# Shaping a minibinder against a Bradyrhizobium PqqD family protein

The target was a PqqD family protein from Bradyrhizobium, and the binder a helical miniprotein of 63 residues.

Target sequence: MALTTTVPQLISQQFDSEVVLANYQNGVYYNLDGSAAQIWLGLKANRTVEEIARALADTTGDDPASIAQAVQAFTDSMLAEGLIAEGTADARLETWAPVLSGAFVTPEFQRFDNLRELLLMDPVHDAGEEGWPLREPHDG

Starting binder: NPTEEEALAKLRRREKHFDQNELSGEELLFMEMVILNFLEVYRSFPEAVREAYALLDRIRAAQ

Backbone model:
């Protein structure tokens, strides 16, 4: 099963070790940190779940079987949420390795569904009617 | 629970992205949304809020 991080209506941006994803169709967005961000970035680099899990085990020194189970479970949760999809895999990057320090932490994403309310909080600085890119998601 | 130090670190990563890239209009609108979400999540941290508004003003001025 080939997985892609290129999902219609989903914008992504990397901020060093973090990833922000926003779905402009439903106004929900997500923050990924630590292991969660590195898993998503590994998929974007066209690594398999197995390759990502091995790299995380090598980097952290933690139990490979436990990491493999956590990576698969997180991948399944991202699929269910629509943060990744089955499809043509992203382009494979020549080099990729996770950037983590310390012990492996179970990956999770934070979910926020108050985007419209956030835009109303600062009416002096509103961006007007045009909010999100509609055609080409920004990749970091 | 996050600390103000952690909130400031997150904000500084976003500021670094703004400072190091030439962002398109669409990318600037996305950055605006990212900072508005930051303000909602970390609204109880006065230094972080002050710095987030300063960055937001810079993003809006670049549009």
């Amino acid at each position: 099963m080939a997985l892609t991080t290129t999902v219609p209506q989903l914008i992504s941006q990397q901020f060093d070790s973090e990833v922000v994803l926003a779905n402009y169709q439903n106004g929900v967005y997500y923050n990924l940190d630590g292991s969660a961000a590195q898993i998503w970035l590994g998929l974007k680099a066209n690594r398999t779940v197995e390759e990502i899990a091995r790299a995380l085990a090598d980097t952290t020194g933690d139990d490979p079987a436990s990491i493999a189970q956590a990576v698969q479970a997180f991948t399944d949760s991202m699929l269910a949420e629509g943060l990744i999809a089955e499809g043509t895999a992203d382009a494979r990057l020549e080099t990729w390795a996770p950037v983590l320090s310390g012990a492996f932490v179970t990956p999770e994403f934070q979910r926020f569904d108050n985007l419209r309310e956030l835009l109303l909080m600062d009416p002096v600085h509103d961006a007007g009617e045009e909010g999100w890119p509609l055609r080409e998601p920004h990749d970091g | 629970n996050p600390t103000e130090e952690e909130a400031l670190a997150k904000l500084r990563r976003r500021e670094k992205h703004f400072d190091q890239n030439e962002l398109s209009g669409e990318e600037l609108l996305f950055m605006e949304m990212v900072i508005l979400n930051f303000l909602e999540v970390y609204r109880s941290f006065p230094e972080a809020v002050r710095e987030a508004y300063a960055l937001l003003d810079r993003i809006r001025a670049a549009q």

The binder began with two helices against the target. Helix 1 paired Lys10, Arg13, Arg14 and Lys16 with an acidic patch formed by target Asp16, Glu18 and Asp33, and laid His17 on target Gln13 and Phe15. Helix 2 was mostly nonpolar, with Phe30 on the target's strands and Met33 and Glu40 reaching its helical leucines.

All structures and outcomes here were computed, not measured, and may be mistaken. Each step changed the binder and was compared with the best design so far.

## Helix 2 and its neighbours

Step 1 made E40Y, replacing a glutamate that lay against target Leu118. The modelled interface improved, and the change was kept. Tyr40 still touched Leu118, probably suiting it better than a charge had. The binder also shifted, bringing Leu39, Arg43 and Pro46 onto the target loop at Trp132, Pro133 and Pro137.

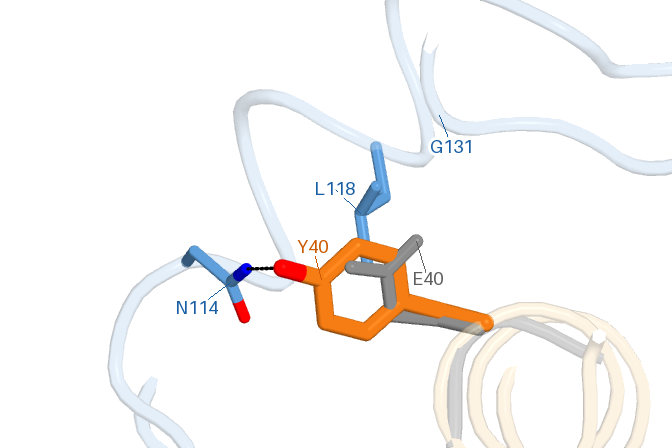
E40Y near target Asn114, Leu118 and Gly131, with the old side chain superposed in gray, the new one orange and target residues blue. In every panel, a dashed line is a polar contact in that particular model; a bond that most other predictions lack is treated as absent in the text.

Step 2 combined K10N, M33V and P46V. Lys10 had paired with target Glu18 and Asp33, Met33 had touched Ala22, Tyr29 and Leu115, and Pro46 had met Pro137 and Asp139. The modelled interface deteriorated sharply. No reliable placement emerged, so the cause could not be traced.

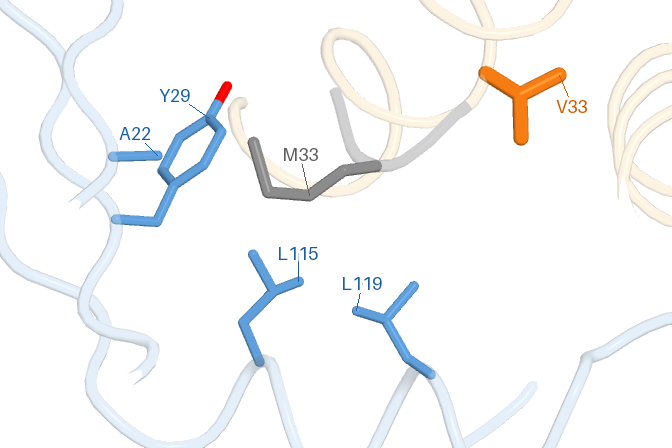
M33V, superposed beside target Ala22, Tyr29, Leu115 and Leu119.

Step 3 brought N1P, D19E and Y53R. Only Tyr53 had held steady contacts, resting on target Pro123, Pro133 and Arg135 and hydrogen bonding to Pro133's backbone. The set was expected to hurt. Arg53 reached only Gly131, and binder Asp57 lost its salt bridge to Arg135, suggesting a looser hold on this loop.

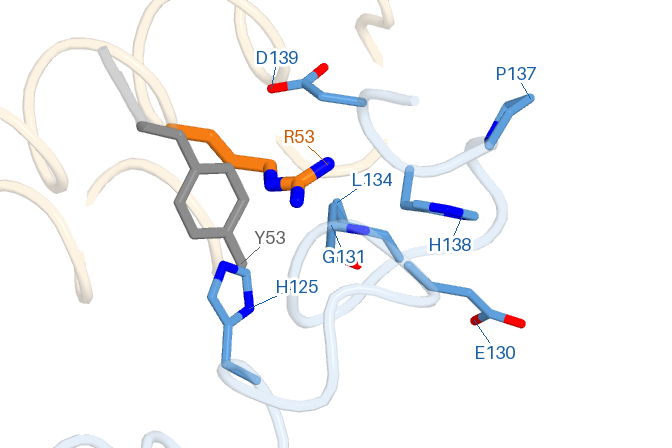
Y53R with target Gly131, Leu134 and Pro137.

## The target's strands and acidic patch

Step 4, H17F, replaced the histidine lying on target Gln13 and Phe15. The modelled interface deteriorated. Phenylalanine kept both partners, while distant contacts with target Pro137 lapsed. Histidine's polar ring may suit the glutamine better, though the contacts did not settle this.

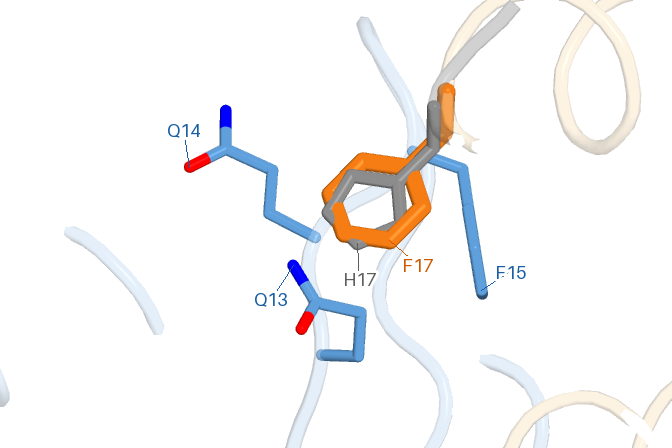
H17F beside target Gln13, Gln14 and Phe15.

In step 5, K16R altered a lysine that both leaned on target Asp16 and formed a salt bridge with it. This was expected to hurt. Arginine preserved the bridge without the close packing, a small difference that hardly explained the result.

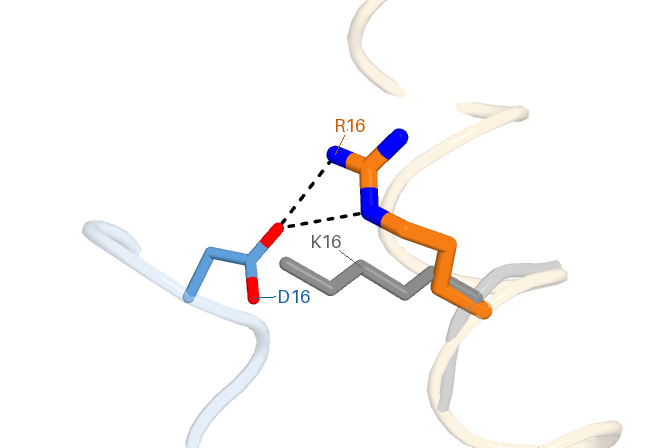
K16R opposite target Asp16.

Step 6 tried F30I, where the ring had covered target Ile11, Gln13 and Val20. The modelled interface deteriorated badly. Isoleucine kept those partners and added Ala22, but helix 1 lost links to target Asp33 and Asn31. A branched chain perhaps seated the binder less well than a flat ring.

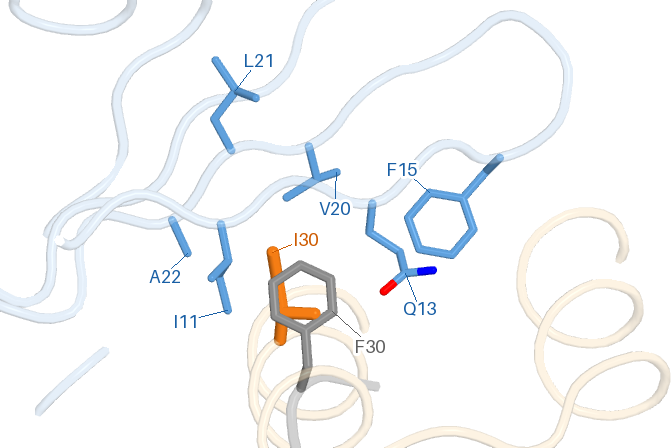
F30I over target Ile11, Gln13, Val20 and Ala22.

Step 7 made H17S, removing the ring from target Gln13 and Phe15. It was expected to hurt greatly. Serine hydrogen bonded to Gln13 and still touched Phe15, but several helix 1 contacts with the acidic patch lapsed. The new bond apparently could not replace the ring's bulk.

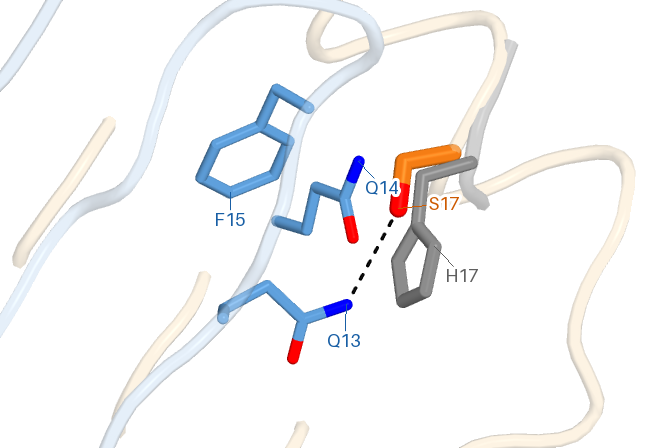
H17S beside target Gln13 and Phe15.

## Across the leucines and strands

Step 8 was Y40M, at the tyrosine resting on target Leu118. The modelled interface stayed about level, and Tyr40 was retained. Methionine touched both Leu118 and Trp132, suggesting that this site wanted nonpolar bulk more than a ring specifically.

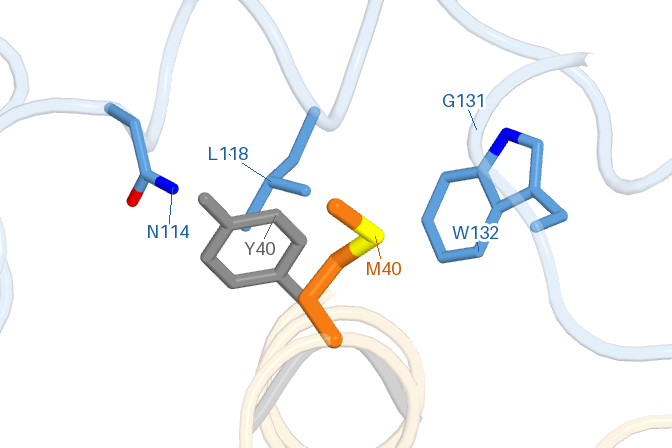
Y40M near target Leu118 and Trp132.

Step 9 joined R14Y, Y40M and Y53R. Arg14 had touched target Phe15, paired with Glu18 and hydrogen bonded to Asn31; Tyr40 had lain on Leu118, and Tyr53 on the Pro133 loop. Together they were expected to hurt. Tyr14 met Phe15 and Glu18, Met40 touched only Trp132, and Arg53 turned to the backbone of Val124 and Ala127. Y53R, shared with step 3, was a plausible but unproven cause.

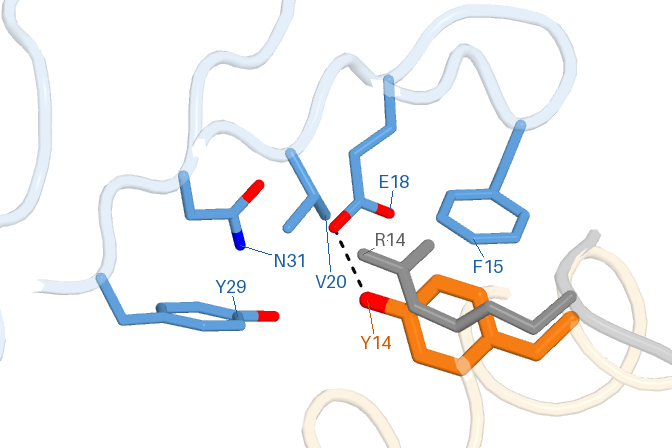
R14Y among target Phe15, Glu18 and Asn31.

Step 10 grouped R14Y, M33V and N37Q. Arg14 had engaged target Phe15, Glu18 and Asn31, Met33 had touched Ala22, Tyr29 and Leu115, and Asn37 only Tyr29. The modelled interface improved, and all three were carried forward.

Tyr14 lay on Phe15 and hydrogen bonded to Glu18, while Val33 met Tyr29 and Leu118. The longer Gln37 spanned Tyr29, Phe112 and Leu118 and hydrogen bonded to Asn114. A smaller residue at 33 may have complemented a longer one at 37, but no change was tested alone. Binder Lys16 let go of target Asp16.

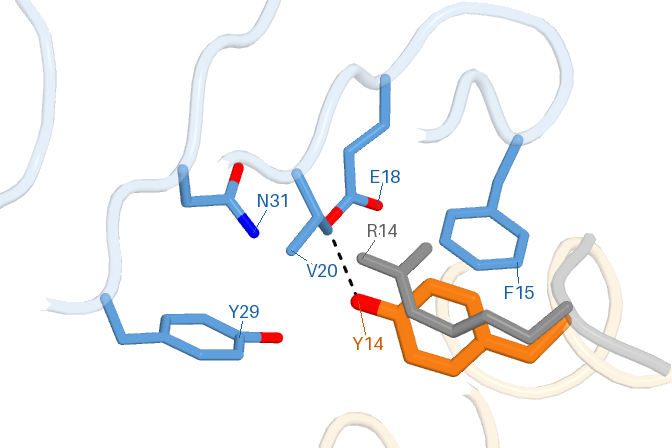
R14Y with target Phe15, Glu18 and Tyr29.

## The proline-rich loop and the strand face

Step 11 introduced R13K, L39A and Y53Q. Arg13 had engaged target Asp16 and Glu18, Leu39 Trp132 and Pro133, and Tyr53 Pro133 and Arg135. The modelled interface deteriorated steeply. The binder shifted, Lys13 traded the Glu18 salt bridge for a hydrogen bond to Ser17, and neither Ala39 nor Gln53 held the target. Lost nonpolar cover around Pro133 probably contributed.

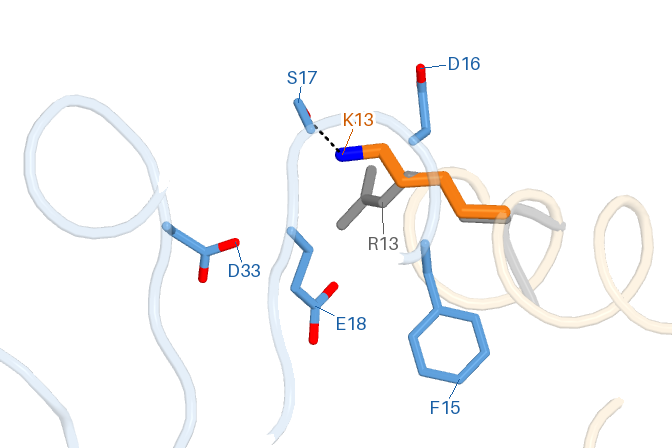
R13K near target Asp16, Ser17 and Glu18.

Step 12 applied R13E, F30Y and R43Q. Arg13 had faced target Asp16 and Glu18, Phe30 had covered Ile11, Gln13, Val20 and Ala22, and Arg43 had touched Pro133. These were expected to hurt severely. The binder found no dependable position; repulsion between its Glu13 and the acidic patch was one possible reason.

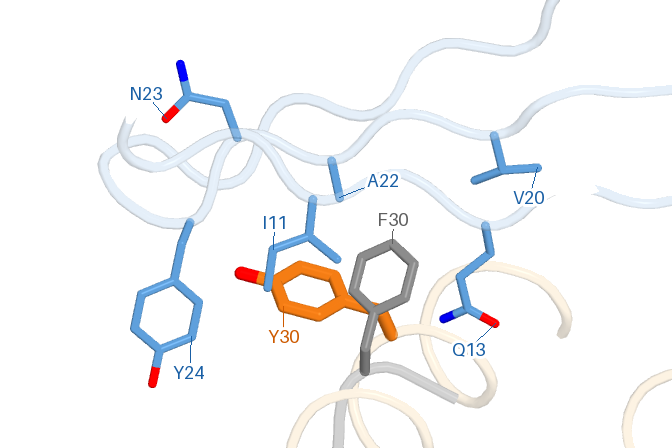
F30Y by target Ile11, Gln13, Val20 and Ala22.

Step 13 made F30K alone, at that same strand site. The modelled interface deteriorated markedly. Lysine touched only target Ile11, and a flexible, charged chain seemed a poor cover for this largely nonpolar surface.

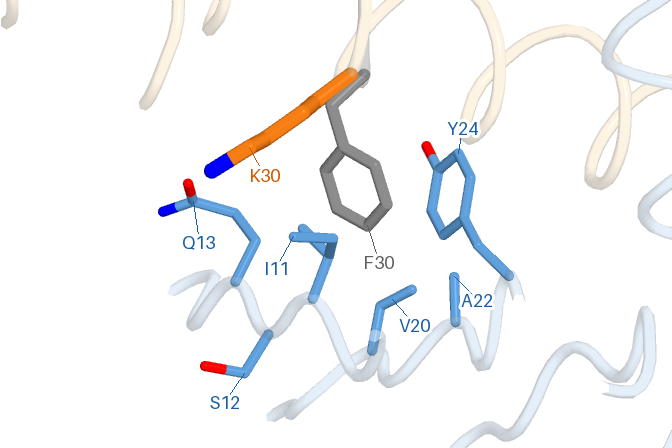
F30K near target Ile11, Val20 and Ala22.

## The middle of helix 2

Step 14, V33F, enlarged the valine that touched target Tyr29 and Leu118. It was expected to hurt considerably. The ring met Tyr24, Leu115 and Leu119 instead, probably because it could not fit where valine had sat.

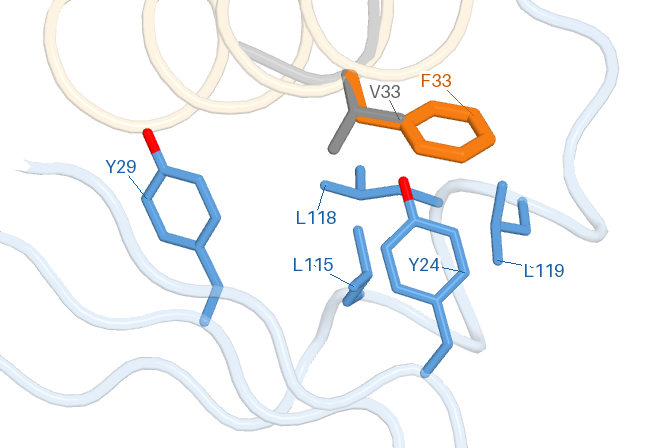
V33F among target Tyr24, Tyr29, Leu115, Leu118 and Leu119.

Step 15 combined L36F, Q37F and R43E. Leu36 had touched target Trp132, Gln37 had spanned Tyr29, Phe112, Asn114 and Leu118, and Arg43 had met Pro133. The modelled interface deteriorated. In a shifted pose, Phe36 only grazed Val124 and Glu43 held nothing steadily. Phe37 packed broadly but could not hydrogen bond to Asn114, one possible cost among several.

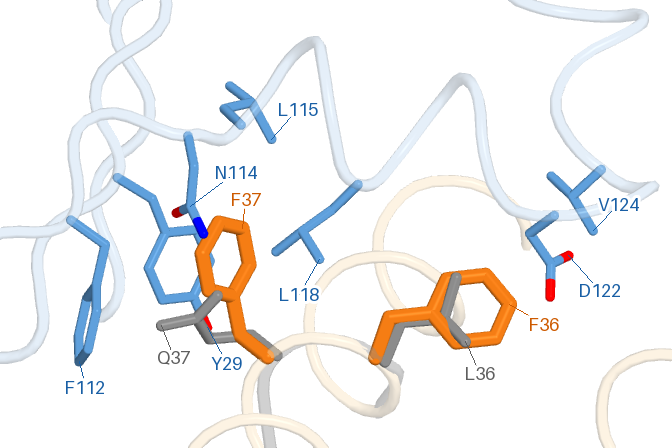
Q37F and L36F, superposed near target Tyr29, Phe112, Asn114 and Val124.

Step 16 made Y14H, E32A and L36Y. Tyr14 had engaged target Phe15 and Glu18, Glu32 had no steady partner, and Leu36 had touched Trp132. The trio was expected to hurt. Ala32 stayed free and Tyr36 added Met121 and Pro123, but His14 kept only Phe15. Losing the Glu18 hydrogen bond may have outweighed the extra packing.

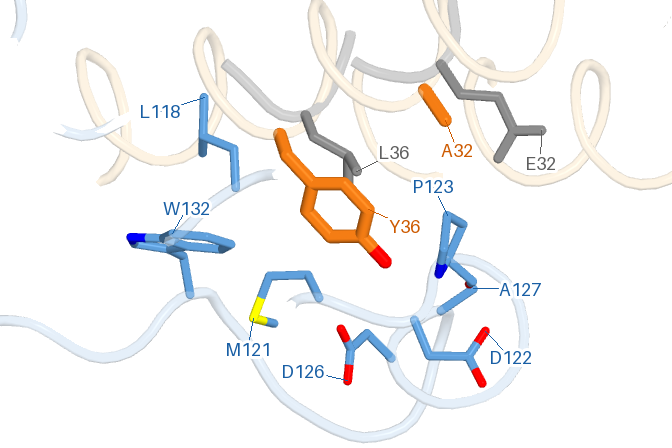
L36Y and E32A with target Met121, Pro123 and Trp132.

Step 17 brought V33Y, Y53H and R60Q. Val33 had touched target Tyr29 and Leu118, Tyr53 Pro133 and Arg135, and Arg60 Pro123, close to the like-charged Arg135. A large deterioration of the modelled interface followed. The binder shifted, with Tyr33 reaching Leu115, Leu119, Trp132 and Pro133, His53 losing hold and Gln60 meeting Val124. As in step 14, a ring at 33 was likely too bulky.

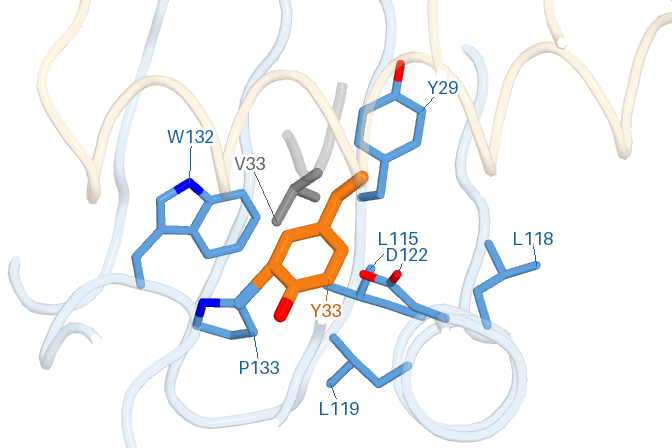
V33Y near target Leu115, Leu119, Trp132 and Pro133.

## Beside target Phe15 and Trp132

Step 18 tried H17I, at the histidine on target Gln13 and Phe15. This was expected to hurt heavily. No trustworthy pose formed; isoleucine presumably offered neither the flat shape nor the polarity of histidine.

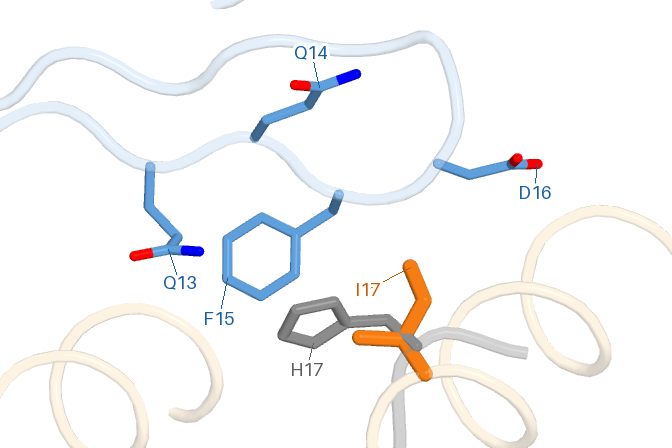
H17I beside target Gln13 and Phe15.

Step 19, L36D, put a charge where leucine had touched target Trp132. The modelled interface was essentially unchanged, and Leu36 stayed. Aspartate merely brushed Leu118, and binder Arg43, Val49 and Arg50 lost contacts with the target loop, suggesting that these and Leu36 were peripheral.

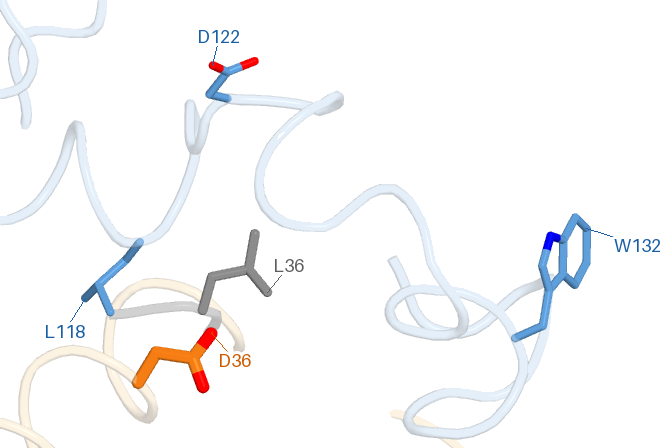
L36D near target Leu118, Asp122 and Trp132.

## What the target wants

The best design overall came from step 10 and carried R14Y, M33V, N37Q and E40Y. Its modelled interface was confidently placed and greatly improved over the start.

Final binder: NPTEEEALAKLRRYEKHFDQNELSGEELLFMEVVILQFLYVYRSFPEAVREAYALLDRIRAAQ

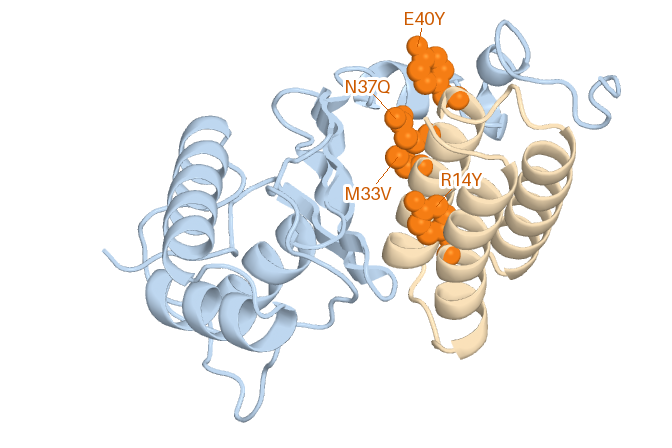
The whole final complex, with the target pale blue, the binder pale orange and side chains that differ from the start as orange spheres.

The predictions most clearly favored binder Phe30 on the nonpolar strand face and His17 against target Gln13 and Phe15; every replacement tried was expected to hurt. They also favored nonpolar bulk, tyrosine or methionine, at binder position 40 near target Leu118 and Trp132, and a compact residue at 33.

With less certainty, because the evidence came from grouped changes, they favored binder Tyr14 and Gln37, which combined packing with hydrogen bonds, basic residues at 10 and 13 facing the acidic patch, and Leu39 and Tyr53 on target Pro133.

They argued against rings at binder position 33, a charged or branched chain at 30, arginine at 16, and probably an acid at 13. Added contacts alone did not ensure better predicted binding: shape and polarity had to suit the site.